Side-chain substitutions in a minibinder against a bacterial Nudix hydrolase

An exposed protein edge poses a mixed chemical problem: a binder must cover nonpolar side chains while accommodating the charges and backbone groups that lie among them. The site considered here, on a Nudix hydrolase domain-containing protein from Pseudomonadota, combines strands, lysine-bearing loops and part of a helix. All structures and outcomes below are computed predictions, untested by experiment.

The target sequence is: MITSDIANDKRIIVDGDRFLQVGGLVYRINENNVEYLTITSRGTGRWIIPKGWPIPGMTLPQAALREAYEEAGIRGIVKKSSLGSYHYTKLDLPPGENGNFKVYVYAIYYSHQEKKWPERGQRIFEWVSPQVAAKRVAEPQLKDILLKYNPL

The starting binder, a 71-residue miniprotein, is: MKFDLSKYLPDDPDFDPEAQLLDLSQSSDPIIREVIREYYEDSGNDPEAAFEDLFMFIGGDEERYRRYKRR

Each step makes its substitutions in the working design, the best binder so far, and is compared with it.

The first step combines L5V and V35I. The binder's Leu5 rests on target Gly76 and Ser111, with a backbone hydrogen bond to the latter, and its Val35 touches target Ile77. The predicted grip tightens, and both substitutions are carried forward. Val5 keeps the old contacts and adds Arg75, while Ile35 extends to Lys79 and Tyr109. Broader packing may outweigh a lost salt bridge from binder Glu34 to Lys79, though the credit cannot be divided.

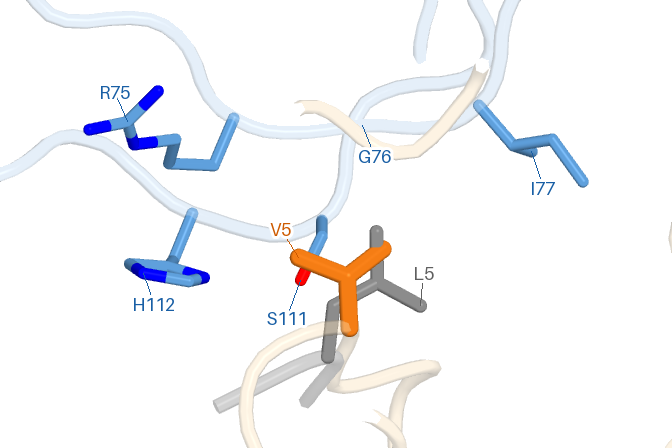
L5V beside target Arg75, Gly76 and Ser111, with the old side chain gray, the new one orange and target residues blue. Only one of the repeated predictions is pictured each time, with dashes for its possible hydrogen bonds; the text goes by what most predictions agree on, which may be fewer bonds.

Next come F3L and I31F. Binder Phe3 lies against target Ile77, Tyr109 and Ser111, and binder Ile31 against Tyr27, Ile29 and Tyr109. Introducing the pair sharply lowers predicted affinity. No reliable binding arrangement emerges, so new contacts cannot be assigned. Shrinking one residue and enlarging another around the same tyrosine may spoil the fit.

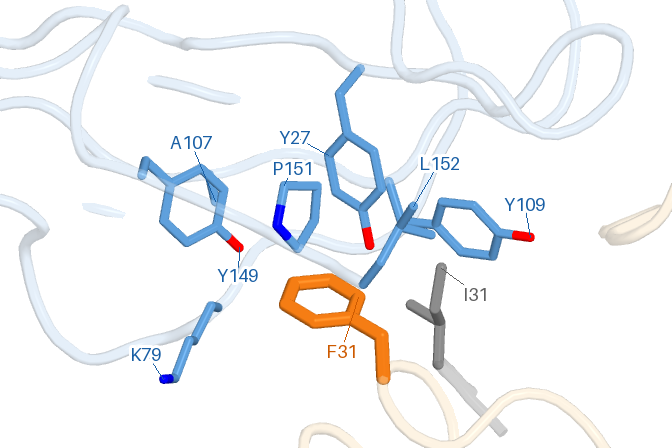
I31F with target Tyr27, Tyr109 and Pro151.

F57G removes a side chain from the binder's third helix that touches target Pro61, Gln62, Val78 and Lys80. Against the target, the variant is predicted to perform better, and it becomes the working design. Gly57 forms a backbone-to-backbone hydrogen bond with Val78. The ring probably held the two main chains apart, and their close approach appears to be worth more than its packing.

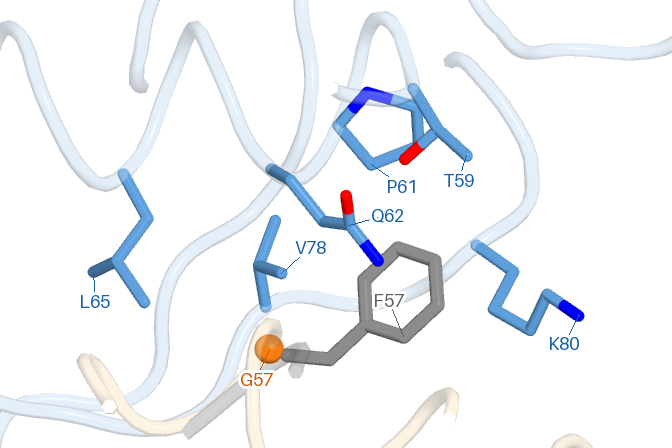
F57G with target Pro61, Gln62, Val78 and Lys80.

The binder is then altered by F3H and I35F, replacing the phenylalanine on target Ile77, Tyr109 and Ser111 and the isoleucine on Ile77, Lys79 and Tyr109. Its modelled grip loosens. Phe35 adds Val78 and His3 bonds to the Tyr110 backbone, but His3 leaves Ile77, and binder Val5 leaves Arg75 and Gly76. A polar ring may cover this nonpolar patch poorly, or Phe35 may be too bulky.

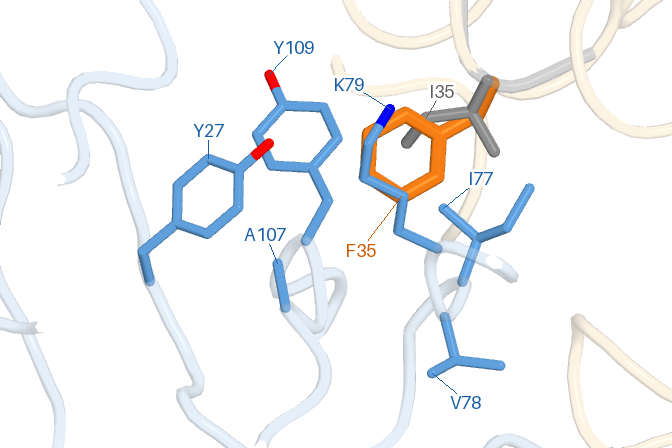
I35F with target Ile77, Val78, Lys79 and Tyr109.

S6D places an acid where the binder's serine only grazes target His112. Introducing it leaves predicted affinity about the same, and it is not retained. Asp6 forms a salt bridge with Arg75 and a hydrogen bond to His112, but also sits near the target's Glu114. Repulsion and the cost of shedding water plausibly cancel the gains.

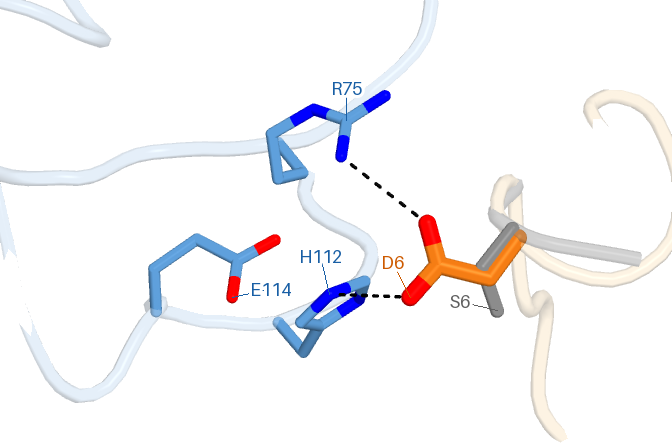
S6D with target Arg75, His112 and Glu114.

Y39W enlarges the binder's Tyr39, which hydrogen bonds to the backbone of target Val78 and leans on Lys80. The variant is predicted to perform worse than the working design. Trp39 retains the bond and packs along Val78, Lys79 and Lys80, yet binder Val5 loses Gly76 and Leu54 loses Ile77. The larger ring may gain its contacts by unseating other parts of the binder.

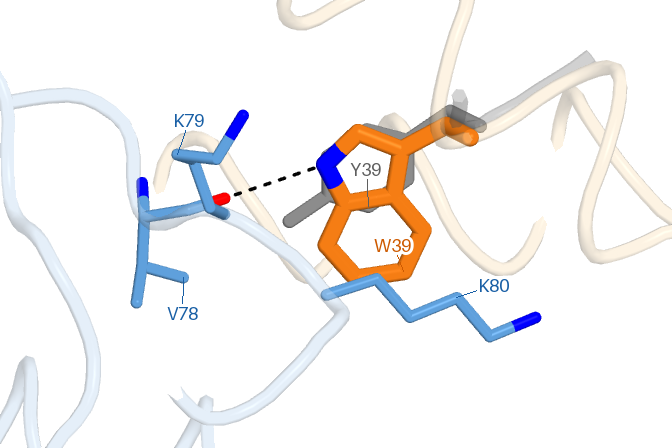
Y39W with target Val78, Lys79 and Lys80.

Y39E exchanges the same tyrosine, with its hold on target Val78 and Lys80, for an acid. The computed grip weakens. Glu39 pairs with Lys80, and binder Glu38 with Lys79, but the bond to Val78 is gone and Glu38 releases the backbone of Lys80 and Ser81. A charged glutamate cannot donate a hydrogen bond as tyrosine does, and exposed salt bridges seem an inadequate replacement.

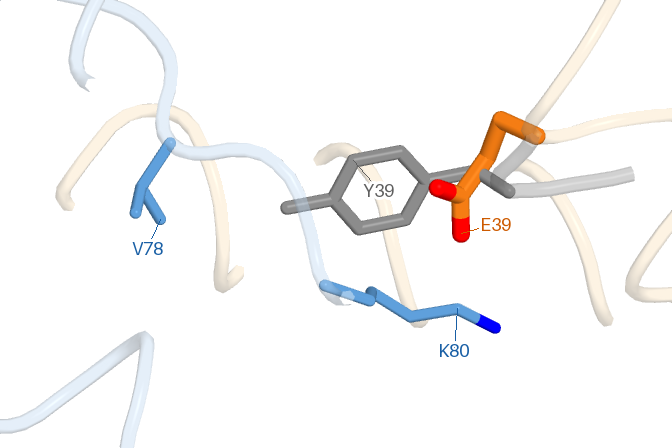
Y39E with target Val78 and Lys80.

The following step pairs E38Q with Y39D. Binder Glu38 hydrogen bonds to target Lys80 and Ser81, next to Tyr39 on Val78 and Lys80. Introducing both lowers the expected affinity. Gln38 bonds to Lys79 instead, and Asp39 finds no lasting partner. Binder Ile35 also loses Ile77 and Lys79, and Asp42 loses its salt bridge to Lys80, suggesting that contacts along this helix depend on one another.

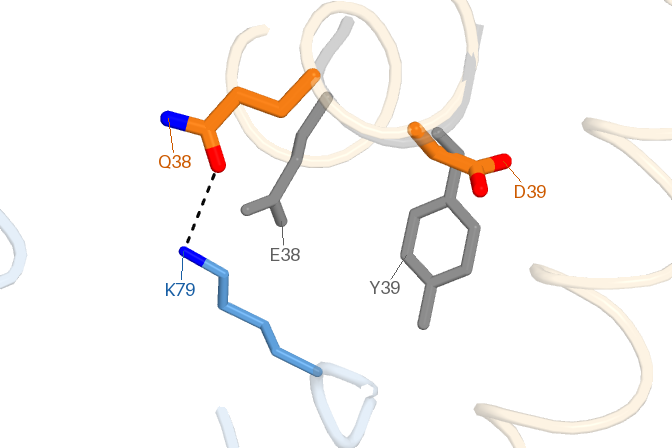
E38Q and Y39D near target Lys79, with the old binder laid onto the new pose.

L9K and I58M change binder Leu9, which has no persistent target contact, and Ile58, which rests on target Ile77. The variant outperforms the working design in the prediction and takes its place. Lys9 likewise stays clear of the target, Met58 still covers Ile77, and binder Val5 loses its contacts with Arg75, Gly76 and Ser111. The contacts do not explain the gain; a more adaptable methionine or a more polar loop could be responsible.

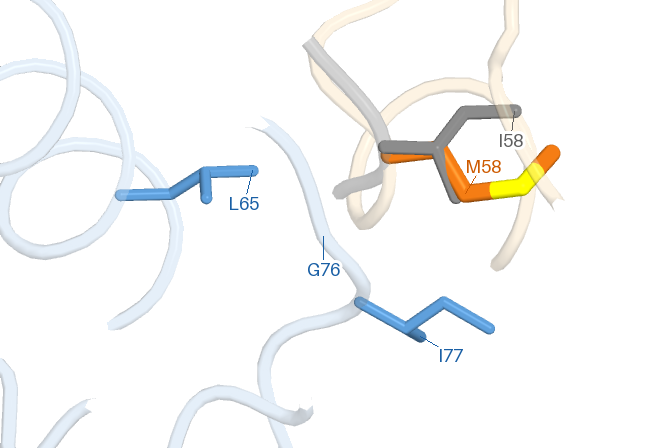
I58M with target Leu65, Gly76 and Ile77.

M58R puts a charge in place of the binder methionine on target Ile77. The predicted grip is greatly loosened. The binder shifts, Arg58 merely brushes Gln62, and the backbone bond from Gly57 to Val78 breaks, although Val5 regains contacts. Since isoleucine and methionine both pack here, the position appears to need a nonpolar side chain.

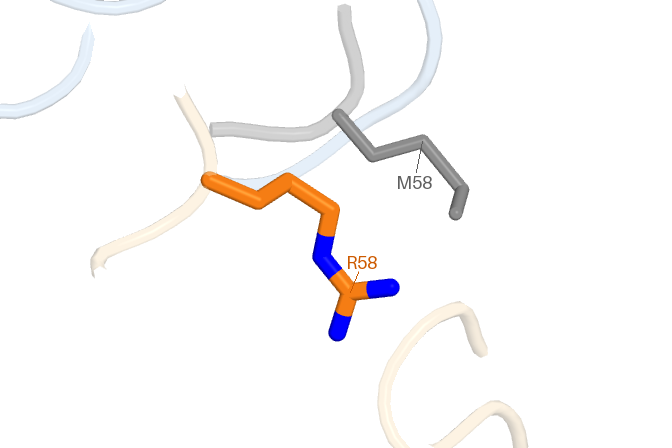
M58R, with the old binder laid onto the new pose.

I32V and G60P shorten binder Ile32, which touches target Tyr109, and stiffen a loop at Gly60, which has no regular partner. Together they keep predicted affinity roughly level and are not adopted. In a shifted pose, Val32 touches both Ile77 and Tyr109 and Val5 returns to Arg75 and Ser111, while Pro60 stays free. These gains may balance the loss of three binder contacts: Ile35 with Tyr109, Gly57 with Val78 and Met58 with Ile77.

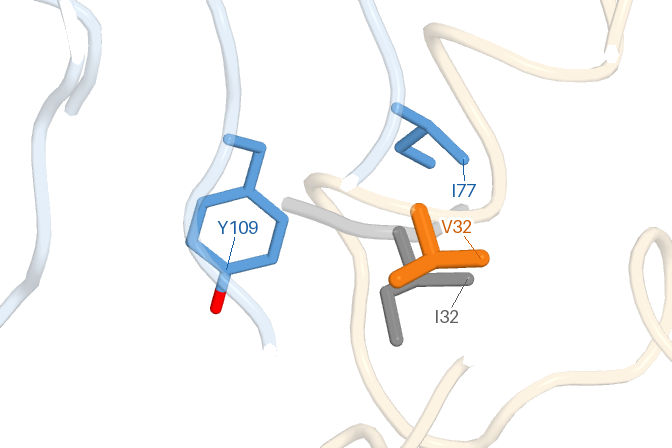
I32V with target Ile77 and Tyr109.

L54F and G57M add bulk to the binder's third helix, where Leu54 skims target Ile77 and Gly57 bonds to the Val78 backbone. This variant is predicted to perform far worse. Phe54 makes no stable contact, and Met58 leaves Ile77. Met57 touches the same four residues as the original phenylalanine and lacks the backbone bond. This fits the idea that a large side chain at 57 obstructs close approach, though Phe54 may share the blame.

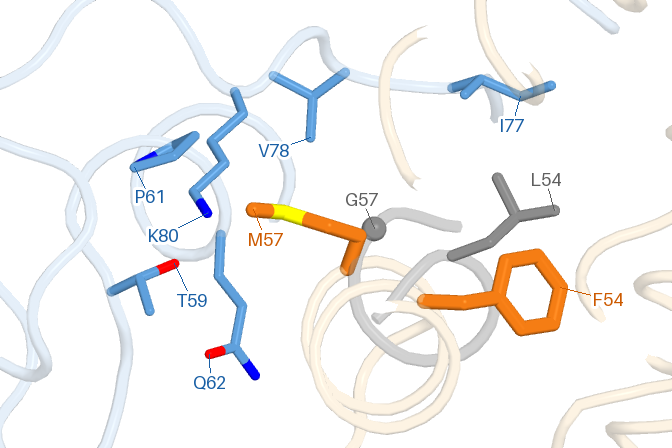
G57M and L54F with target Pro61, Gln62, Ile77, Val78 and Lys80.

The binder is next altered by G60P alone, at the loop glycine that makes no sustained target contact. Its modelled grip slackens. Pro60 only grazes target Arg75, the pose moves, and Ile35, Gly57 and Met58 lose the same contacts as when I32V was present. Proline may restrict a backbone that positions the preceding helix. Val32 possibly offset that cost earlier, but the contacts do not show how, since Ile32 also reaches Ile77 here.

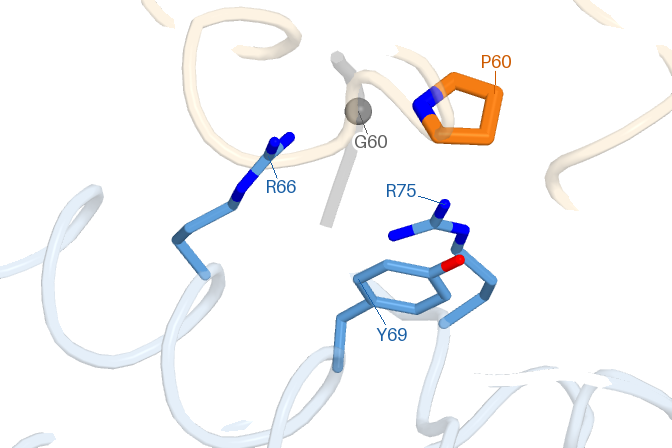
G60P near target Arg66, Tyr69 and Arg75, with the old binder laid onto the new pose.

D29E lengthens a binder aspartate that bonds to and packs against target Tyr109, while I35V trims the isoleucine spanning Ile77, Lys79 and Tyr109. Introducing the two reduces computed affinity. Glu29 preserves both interactions, whereas Val35 retains only Ile77. The missing methyl group is the likelier cause, in keeping with the first step, although neither step isolates it.

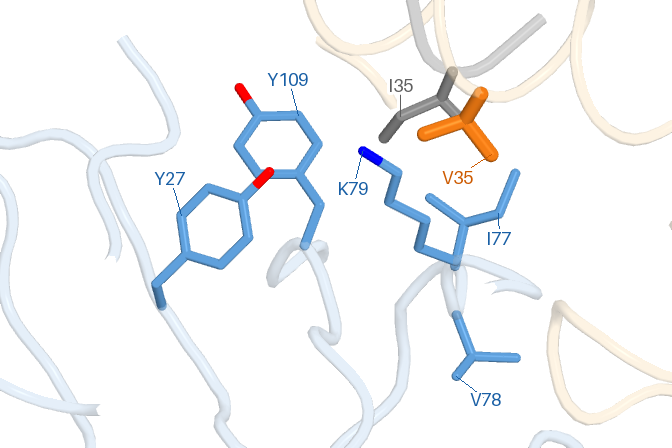
I35V with target Ile77, Lys79 and Tyr109.

G59Y and E62Q affect the margin, where binder Gly59 lightly touches target Leu65 and binder Glu62 lightly touches the target's own Gly57. The variant fares worse in the prediction. Tyr59 skims Arg66 and Arg75, and the binder's new Gln62 skims Arg75. The binder moves, losing its bond to Val78 and the packing of Met58 on Ile77. As at position 60, replacing a glycine may disturb the loop's shape.

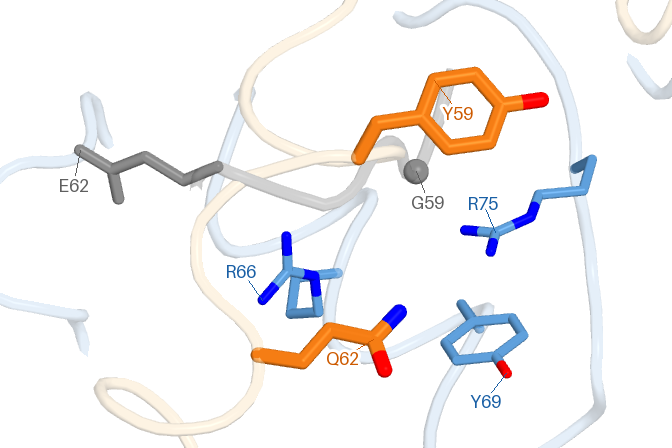
E62Q and G59Y near target Arg66, Tyr69 and Arg75, with the old binder laid onto the new pose.

The binder is altered by I31V and L54M, where Ile31 covers target Tyr27, Ile29 and Tyr109, and Leu54 has slight contact with Ile77. The predicted grip becomes much weaker. Val31 no longer reaches Ile29. Met54 settles on Ile77 while Met58 leaves it, and Gly57 loses its bond to Val78. Competition between the methionines, thinner packing at 31, or both could account for this.

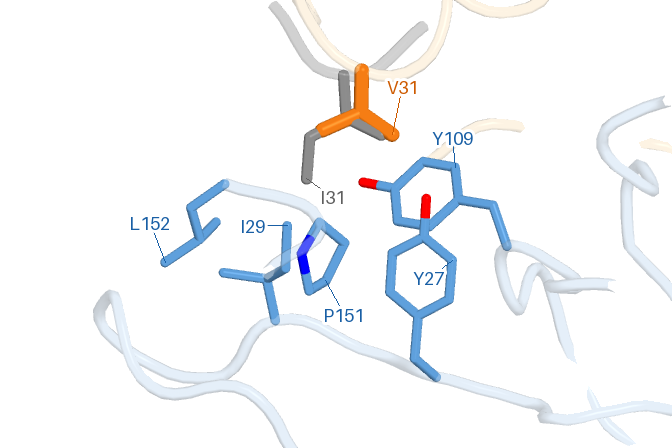
I31V with target Tyr27, Ile29 and Tyr109.

D53E and M58D replace the binder's Asp53, which forms a salt bridge with target Lys80, and its Met58, which lies on Ile77. Introducing them lowers predicted affinity steeply. The model finds no dependable pose from which to read contacts. An acid on a nonpolar patch is a plausible cause, given the result with arginine, but Glu53 cannot be excluded.

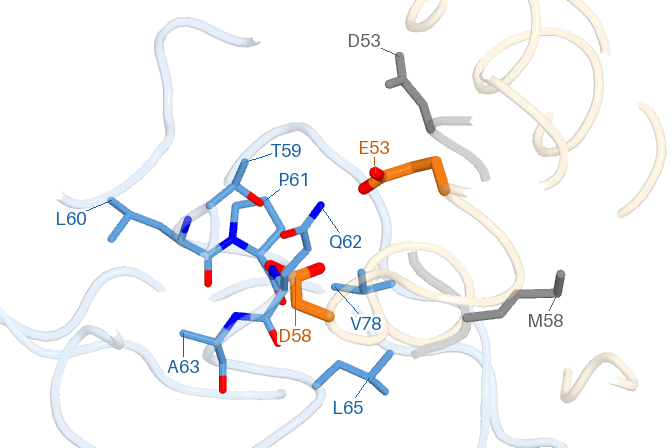
M58D and D53E near target Gln62, Leu65 and Val78, with the variant laid onto the earlier design's pose.

The best design overall carries L5V, L9K, V35I, F57G and I58M. It is predicted to bind far better than the starting binder, with a confidently modelled interface. Its sequence is: MKFDVSKYKPDDPDFDPEAQLLDLSQSSDPIIREIIREYYEDSGNDPEAAFEDLFMGMGGDEERYRRYKRR

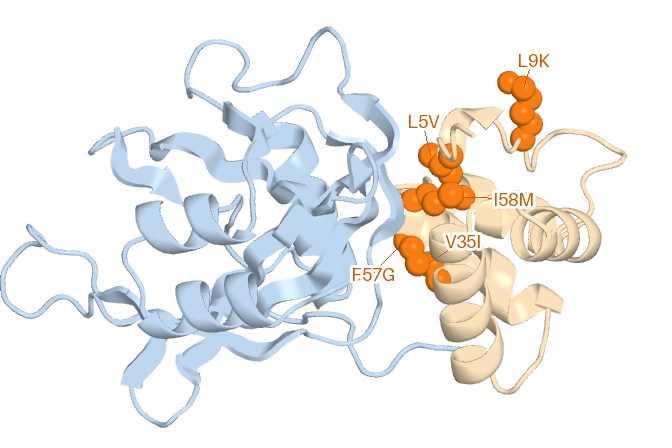
The final complex, with the target pale blue, the binder pale orange and side chains that differ from the start as orange spheres.

The predictions favor a nonpolar core over target Ile77 and Tyr109, supplied by binder Phe3, Ile31, Ile32, Ile35 and Met58, with Asp29 hydrogen bonding to the tyrosine. Size appears to matter: isoleucine is preferred at 31 and 35, though its alternatives were always tested alongside another substitution. The backbone of target Val78 is best met by two hydrogen bonds, one from a tyrosine at 39 and one from the main chain of a glycine at 57. At the rim, binder Asp42 and Asp53 pair with target Lys80, and Glu38 bonds to Ser81.

The predictions disfavor charge at 58, acids or tryptophan at 39, bulk at 57, proline alone at 60 and probably a large residue at 59. Extra salt bridges at the rim bring no evident gain. The favored binder covers the nonpolar patch closely and leaves its own backbone room to reach the target's strand.